# Side-chain changes in a minibinder for a Segniliparus barstar domain

## The starting design

The starting design was a 79-residue helical minibinder directed at a barstar (barnase inhibitor) domain-containing protein from Segniliparus. All structures and binding effects described here were predicted by computation, and none was measured.

Target sequence: MSEATREGSAFEILVGEPGHFDSSASLLAAEGNIVRFIRGHKAPTKAALLDEFAAALQFPFSFGHNWDALSDSLADLDWLGVAFGYYIVIWDADKFLAAEPEALETFVKIVQDANLTWANSQRKPFKVVLQVSQDKAEQVKAAWARVAGPIPAAAHDTGWD

Starting binder sequence: SEAIERLERLAEELYEELIERPGDEEHAREIVARFVRRYEEINAELPEEELEAFDAAARAILREMMRRYREYRRRLRRQ

The two are predicted to dock like this:
Amino acid sequence: MSEATREGSAFEILVGEPGHFDSSASLLAAEGNIVRFIRGHKAPTKAALLDEFAAALQFPFSFGHNWDALSDSLADLDWLGVAFGYYIVIWDADKFLAAEPEALETFVKIVQDANLTWANSQRKPFKVVLQVSQDKAEQVKAAWARVAGPIPAAAHDTGWD
Amino acid sequence: SEAIERLERLAEELYEELIERPGDEEHAREIVARFVRRYEEINAELPEEELEAFDAAARAILREMMRRYREYRRRLRRQ
Repeated sequence: MSEATREGSAFEILVGEPGHFDSSASLLAAEGNIVRFIRGHKAPTKAALLDEFAAALQFPFSFGHNWDALSDSLADLDWLGVAFGYYIVIWDADKFLAAEPEALETFVKIVQDANLTWANSQRKPFKVVLQVSQDKAEQVKAAWARVAGPIPAAAHDTGWD
Repeated sequence: SEAIERLERLAEELYEELIERPGDEEHAREIVARFVRRYEEINAELPEEELEAFDAAARAILREMMRRYREYRRRLRRQ
């Protein structure tokens, strides 16, 4: 498990309170990445998830509010500017799709496809980081690994001042 | 290589701008964006067989510039 490569996974898990993540987000940005945040408690269903993504990633008005539109949008991202990579952080990942858990597999596939698209076409990482409190970490890791495979810990140094 | 040297020179110039406003996160983000934009411009000029090595070098150059900046800021806070 600990030997699993981060390059092969579209997902990473960050266990801790949001303050720990502020340093990791700053380090990702310092490495030339674009970082965007999804509020997991505001995305309990597919419909709410699509609204959260459209707002957080500033999707164009033409966004169709369906899975295919999300898939197309995550593979493009031109309007966000140039970057060495893209990281989408889901806060409170235990609440993300919690009211519609059957949708998780489709979301995971979309993210995995985007991850491969960016890696293959542009040599850029595209990752979703699952932030979760310590008391929910094993639950979230298990639930997501069932559909996504093993999920490595987020490894970025917290040294950004 | 010539492309890598161009980015190294840019990073030195950008580092000097970066330390002019220590702690200004918006300024730092703009400097990082300028480096990435220049990378993309040069990358578009390169033959395909050079792209992987150039990408790795560009990321390493930026990482080192930002490591220097973090160390510089740490030293300022101790004073």

The binder met the target with its second and third helices. Binder Phe35, Val36, Tyr39 and Leu62 gathered around target Phe84, while binder Arg59 lay against that ring and hydrogen-bonded to the backbone of target Phe84 and Arg123. Salt bridges joined binder Glu40 to target Lys124 and binder Arg63 to target Glu31. Farther along helix 3, binder Met66 rested on target Ala30 and binder Arg70 on target Trp160.

Each round mutated the best binder so far, called the parent, and was compared with it.

## The rim of the interface

Round 1 introduced Arg29→Gln/Arg37→Glu, a variant expected to come out level with the parent if tested. Position 29 made no lasting contact in either form, and position 37 only grazed target Val82. Both lay on helix 2 with little part in the interface, which may explain why even a charge reversal was tolerated. The parent was retained.

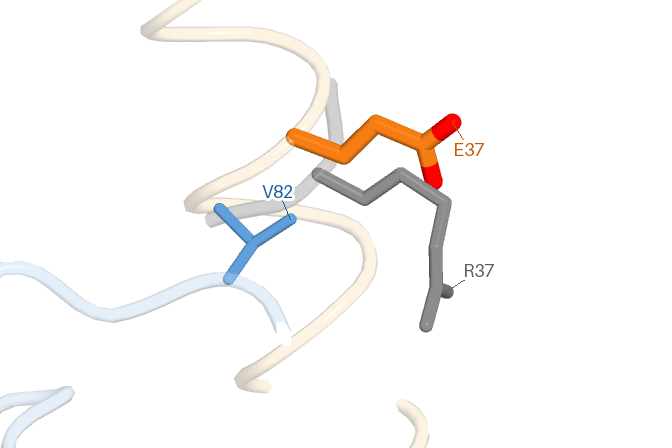
Binder Arg37→Glu near target Val82, with the old side chain in gray, the new one in orange and target residues in blue. Throughout, dashed lines are the polar contacts of just the one model drawn; the description keeps to bonds found in a majority of the models.

In round 2, the Met66→Leu/Arg74→Thr form was predicted to grip the target far less tightly. Binder Met66 had covered target Ala30, whereas Arg74 had no stable partner, and the variant could not be placed reliably. Branched leucine may fit this spot less well than flexible methionine, and threonine is less favorable in a helix than arginine, but the effects were not separated.

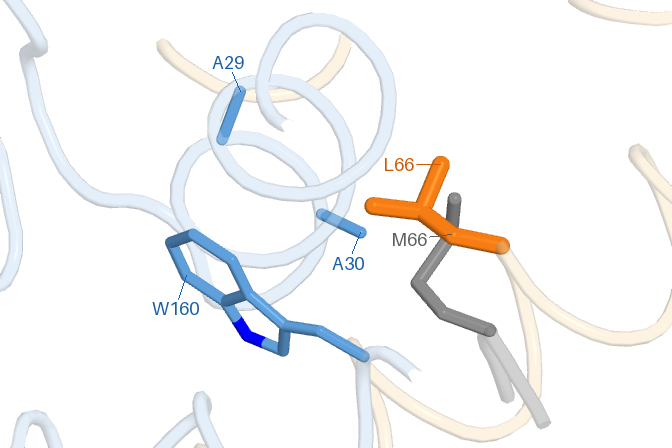
Binder Met66→Leu with target Ala29, Ala30 and Trp160.

Predicted binding deteriorated after Asp55→Ser/Arg63→Leu in round 3. Binder Leu63 still lay against target Glu31 but could not form arginine's salt bridge, and Ser55 lost aspartate's slight contact with target Arg123. Helix 3 thus gave up charges that complemented the target, although either mutation could have been responsible.

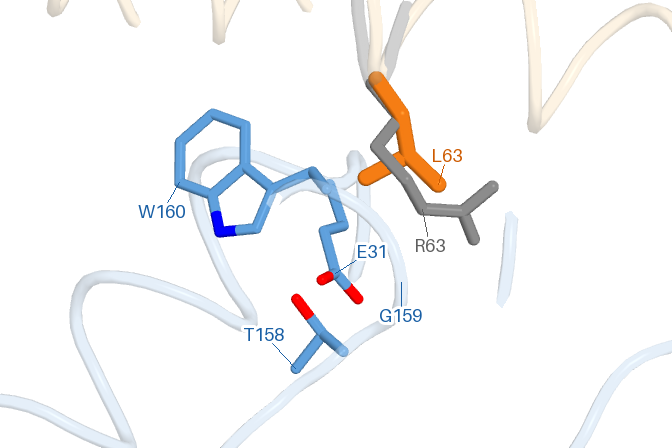
Binder Arg63→Leu with target Glu31 and Trp160.

The Ala28→Gln/Arg29→Gln/Asn43→Arg variant of round 4 was predicted to be a stronger binder and became the parent. None of these helix 2 positions had previously held a contact. Now Gln28 brushed target Ala30, Gln29 rested on target Ala29, and Arg43 just reached target Gln122. Binder Glu52 also settled against target Arg123, and binder Ala58 against target Phe84. The gain may have come from a broader contact surface, with no single mutation shown to be its source.

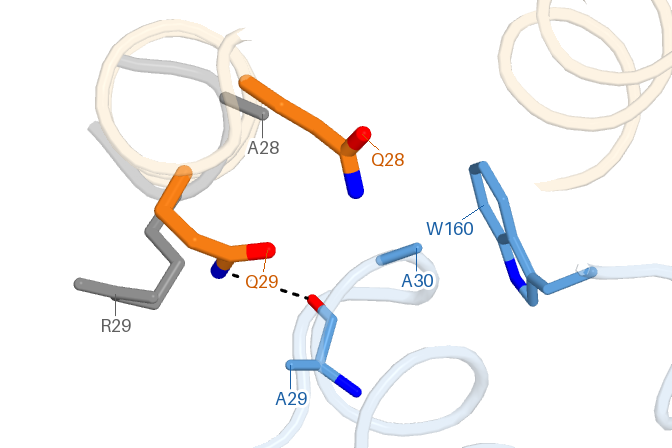
Binder Arg29→Gln and Ala28→Gln with target Ala29, Ala30 and Trp160.

## Around target Phe84 and Arg123

Round 5 brought Glu52→Met/Ala58→Asp, expected to fall far behind the parent if tested. No dependable binding mode emerged. Methionine could not replace the salt bridge between binder Glu52 and target Arg123, and aspartate put a charge where Ala58 had touched target Phe84. Both plausibly hurt, since a carboxylate is costly to bury against a nonpolar ring.

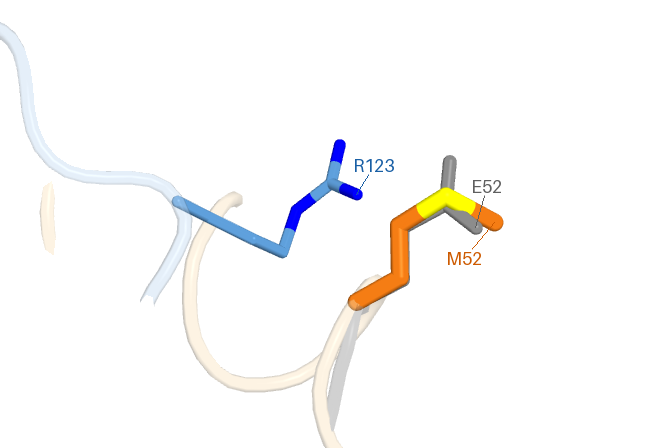
Binder Glu52→Met beside target Arg123, with the variant overlaid on the parent's pose.

The Arg59→Lys/Arg77→Lys form in round 6 was modelled as holding the target less tightly. Binder Lys59 stayed against target Phe84 but lacked arginine's hydrogen bonds to the backbone of target Phe84 and Arg123, while position 77 remained outside the interface. One reading is that lysine kept a charge near the ring without the bonds that had compensated for it.

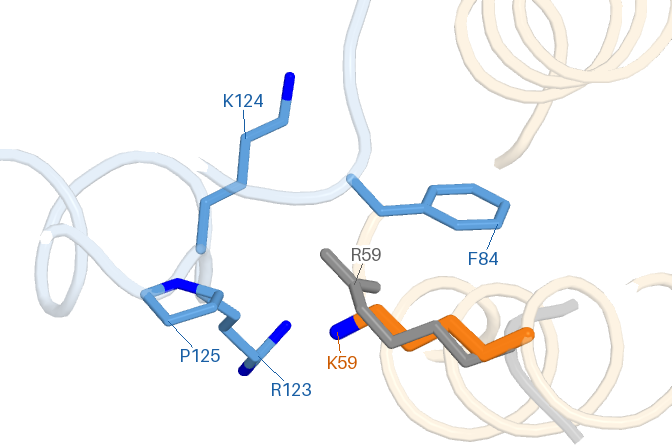
Binder Arg59→Lys with target Phe84, Arg123, Lys124 and Pro125.

After Arg43→Gly/Arg74→Ala in round 7, computed binding remained comparable, and the parent stayed in place. The shorter residues gave up the arginines' glancing contacts with target Gln122 and Trp160, respectively, and binder Glu52 no longer leaned on target Arg123. These peripheral contacts apparently contributed little in this parent.

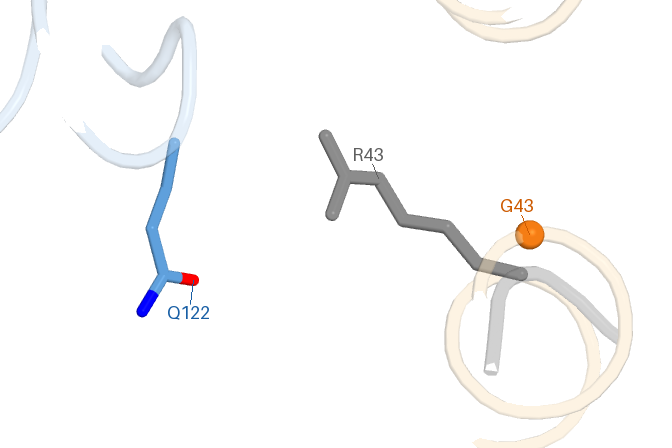
Binder Arg43→Gly near target Gln122.

Round 8 produced Phe54→Val/Arg59→Pro, which was predicted to be the stronger binder and was carried forward. Position 54 had no persistent target contact before or after. Binder Pro59 lay against target Phe84 without arginine's backbone hydrogen bonds, so those bonds were evidently dispensable. Binder Asp55 moved against target Arg123, and binder Arg63 lost its salt bridge to target Glu31 while remaining in contact. Proline often disrupts helices, but its compact, uncharged ring may have suited Phe84 better than lysine had. Val54 could also have contributed indirectly.

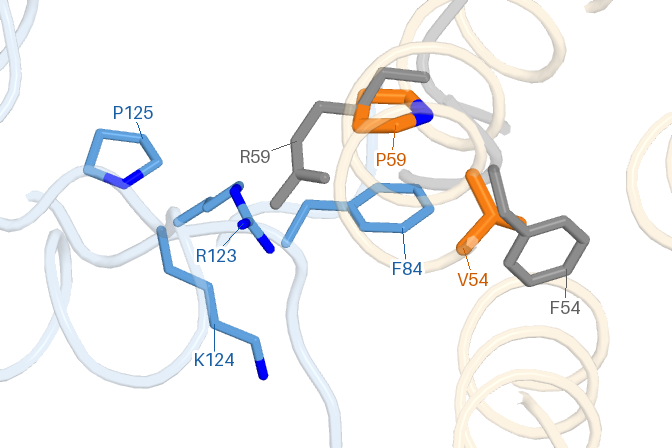
Binder Arg59→Pro and Phe54→Val with target Phe84, Arg123, Lys124 and Pro125.

If tested, the Pro59→Glu/Leu62→Gln variant of round 9 should trail the parent by a wide margin. Binder Pro59 and Leu62 had both touched target Phe84, with Leu62 also meeting target Glu31. With polar groups at both sites, no convincing complex was obtained, probably because the aromatic ring had lost part of its hydrophobic cover.

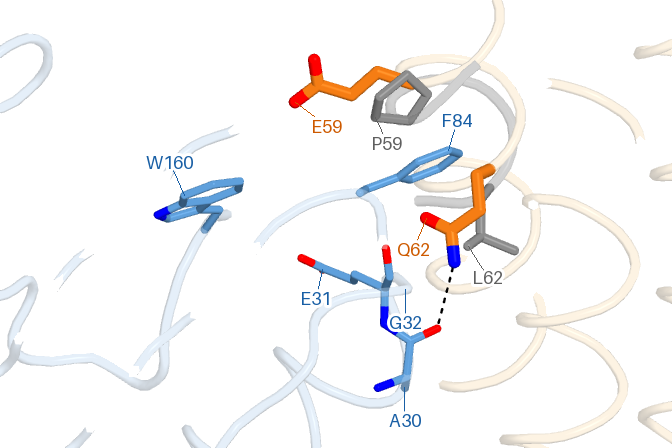
Binder Leu62→Gln and Pro59→Glu with target Ala30, Glu31, Gly32 and Phe84.

In round 10, the Val36→Tyr/Leu62→Ser form had a much weaker predicted grip. Binder Val36 had fitted against target Val82, Ala83 and Phe84, and Leu62 against the same phenylalanine. The variant's placement was uncertain, but tyrosine may have crowded the site from helix 2 while serine left a polar gap on helix 3.

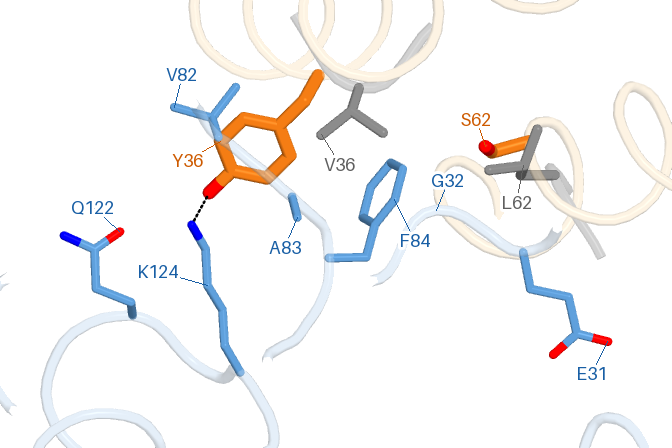
Binder Val36→Tyr and Leu62→Ser with target Glu31, Val82, Ala83 and Phe84.

## The target Val82 loop and the central patch

Modelled binding improved after Ala33→Thr/Arg77→Lys in round 11, and this variant became the parent. Binder Thr33 skimmed target Val82 much as alanine had, and position 77 still had no regular partner. The contacts did not explain the gain.

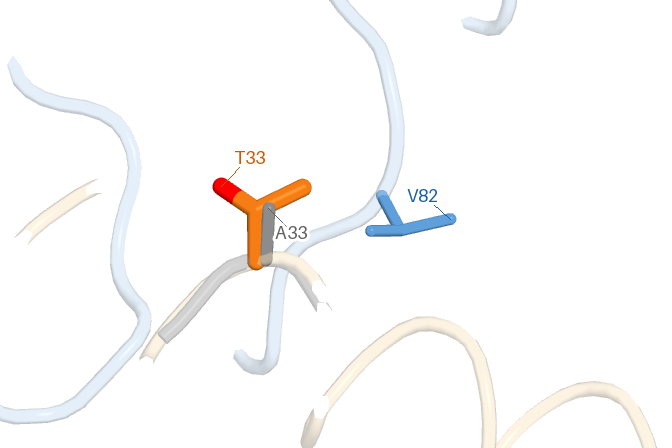
Binder Ala33→Thr near target Val82.

The Glu40→Gln/Asp55→Asn variant of round 12 was computed to be a far weaker binder. Gln40 remained against target Val82 but lost glutamate's salt bridge to target Lys124 and hydrogen bond to target Gln122. Asn55 lost both the contact and the salt bridge with target Arg123, and binder Arg43 was no longer close to that arginine. Because these amides closely match the acids in size, the result suggested that negative charge mattered at one or both positions.

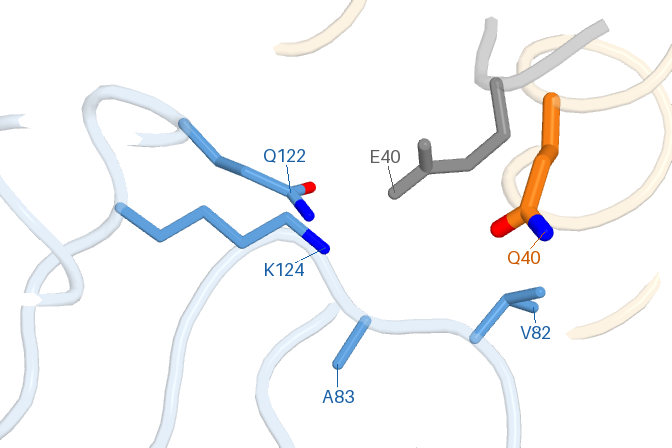
Binder Glu40→Gln with target Val82, Ala83, Gln122 and Lys124.

Round 13 made Pro59→Val/Leu62→Lys, expected to place well below the parent in a test. Both original residues had bordered target Phe84, and the variant found no reliable orientation. Valine preserved nonpolar character at position 59, but lysine brought a charge into the hydrophobic patch, a likely penalty despite the nearby target Glu31.

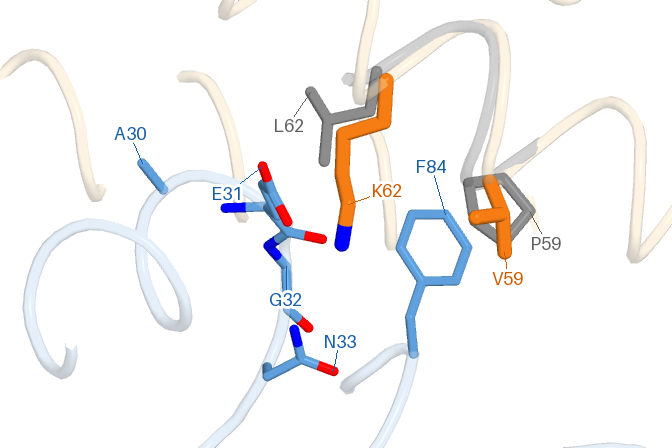
Binder Leu62→Lys and Pro59→Val with target Glu31, Gly32 and Phe84, the variant being overlaid on the parent's pose.

The Glu52→Pro/Leu62→Arg form of round 14 was predicted to hold the target much more loosely. Its bound arrangement was unresolved. Proline removed the glutamate beside target Arg123 and may have strained helix 3, while arginine placed a large charged group where leucine had met target Glu31 and Phe84. The result was consistent with a need for hydrophobicity at position 62, although that position was never mutated alone.

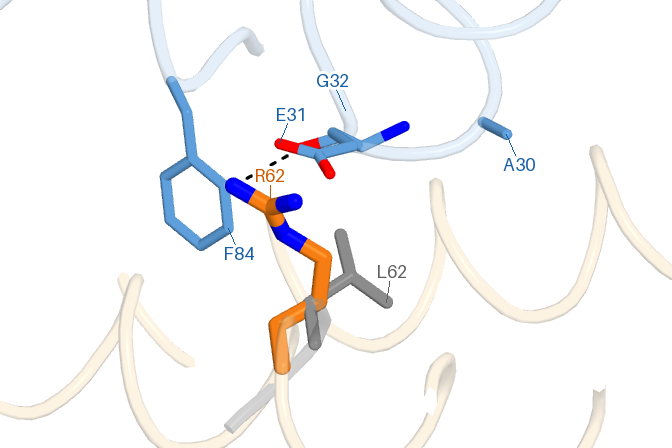
Binder Leu62→Arg with target Ala30, Glu31, Gly32 and Phe84.

## Across the face of helices 2 and 3

Predicted binding deteriorated sharply after Gln29→Gly/Phe35→Trp/Arg37→Lys in round 15. Binder Gly29 lost light contacts with target Ala29 and Ala30, Trp35 still met target Phe84, and Lys37 grazed target Val82 as arginine had. Such small contact changes did not account for the drop. Glycine may have loosened helix 2, or the larger tryptophan may have fitted poorly.

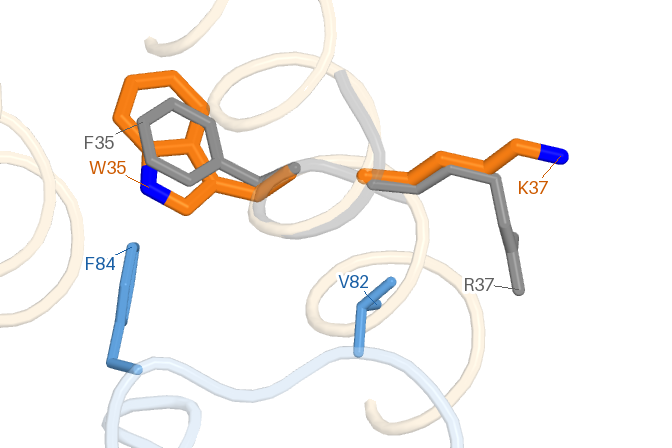
Binder Phe35→Trp and Arg37→Lys with target Val82 and Phe84.

In round 16, the Arg6→Glu/Arg43→Asp variant was modelled as much the weaker binder. Position 6, on helix 1, stayed clear of the target. Binder Arg43 had rested on target Gln122, close to the like charge of target Arg123, yet Asp43 engaged neither. Binder Leu51 replaced Glu52 against target Arg123, binder Arg63 regained its salt bridge to target Glu31, and binder Arg70 settled on target Leu27. Since glycine at position 43 had been tolerated earlier, the lost contact seemed an insufficient explanation, and the added negative charges may have disturbed the binder itself.

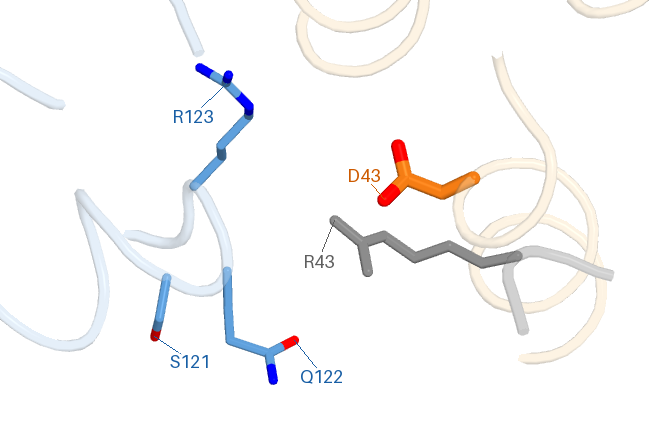
Binder Arg43→Asp with target Ser121, Gln122 and Arg123.

If tested, Arg37→Lys/Arg70→Phe from round 17 should come out about even with the parent, which was kept. Binder Phe70 lay against target Ala30 and Trp160, whereas arginine had only brushed target Leu27. Position 37 stayed in marginal contact with target Val82. The added aromatic contact at this edge brought no evident net benefit.

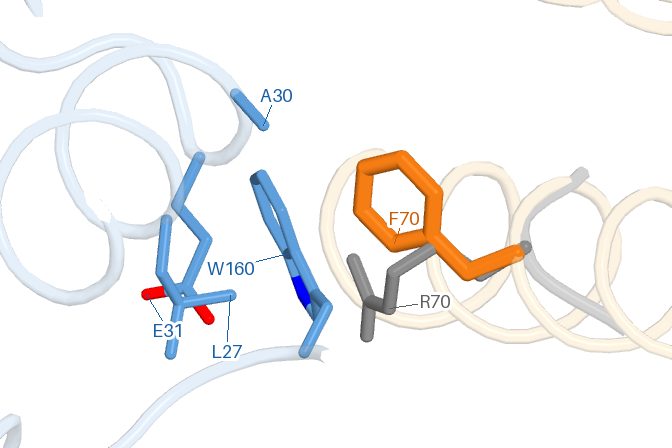
Binder Arg70→Phe with target Leu27, Ala30, Glu31 and Trp160.

The Tyr39→Met/Asp55→Ser/Leu62→Tyr form in round 18 had a far weaker computed grip. Binder Met39 and Tyr62 both still touched target Phe84, and Tyr62 reached target Gly32 as well as Glu31. Ser55 lay against target Arg123 without a salt bridge. Among other rearrangements, binder Glu48 paired with that arginine, while binder Val32, Glu40 and Glu52 slipped from target Ala30, Val82 and Arg123, respectively. Altered shapes around Phe84 and the missing charge at position 55 were both plausible causes.

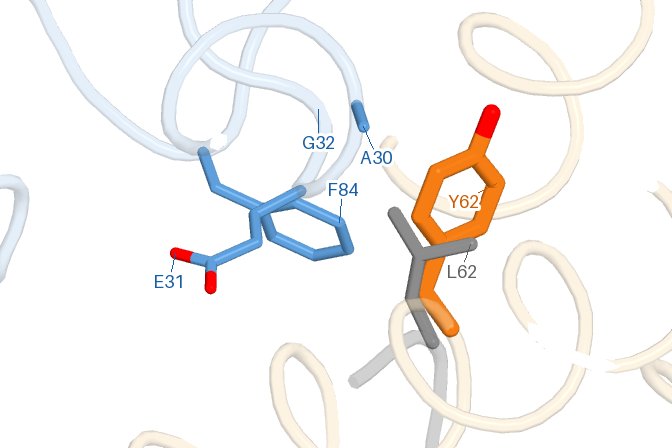
Binder Leu62→Tyr with target Ala30, Glu31, Gly32 and Phe84.

In round 19, predicted binding declined after Val36→Met/Arg43→Tyr/Met66→Ile. Binder Met36 kept valine's partners and extended to target Gly32, Tyr43 lost the contact with target Gln122, and Ile66 stayed on target Ala30. The binder shifted, forming a hydrogen bond from Glu25 to target Ser26 and a salt bridge from Glu52 to target Arg123, but breaking the salt bridges of Glu40 and Asp55. Extra length at position 36 may have pushed these pairs apart, although the mutations were not examined singly.

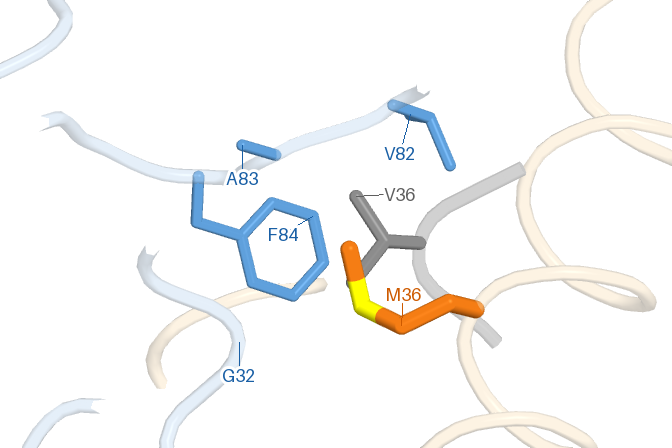
Binder Val36→Met with target Gly32, Val82, Ala83 and Phe84.

## The final complex

The best design overall was the round 11 variant, carrying Ala28→Gln/Arg29→Gln/Ala33→Thr/Asn43→Arg/Phe54→Val/Arg59→Pro/Arg77→Lys. It was predicted to bind far better than the starting design, and its interface was modelled with confidence.

Final binder sequence: SEAIERLERLAEELYEELIERPGDEEHQQEIVTRFVRRYEEIRAELPEEELEAVDAAAPAILREMMRRYREYRRRLKRQ

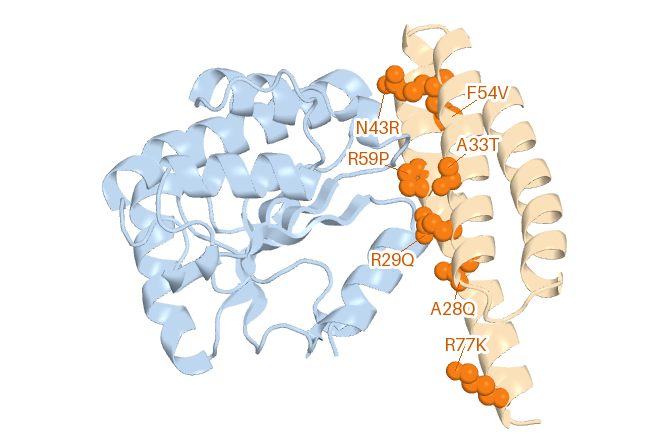
The whole final complex, with the target in pale blue, the binder in pale orange and side chains that differ from the start as orange spheres.

Because mutations were made in groups, the preferences of individual positions remained inferences. The predictions favored a close hydrophobic fit around target Phe84, supplied by the binder's aromatic Phe35 and Tyr39, aliphatic Val36 and Leu62, and compact Ala58 and Pro59. Beside this patch, they favored acidic binder residues at positions 40 and 55, facing target Lys124 and Arg123, with Glu52 in support. On the other flank, nonpolar Val32 and Met66 of the binder covered target Ala30, and Arg63 lay against target Glu31. Binder positions 37 and 70 appeared more permissive.

The predictions argued against polar or charged replacements at binder positions 58 and 62, larger side chains at 35, 36 and 62, branched substitutes for Met66, and neutralizing the acids that faced the target's Arg123 and Lys124. They favored preserving this fit and charge pairing over simply adding contacts.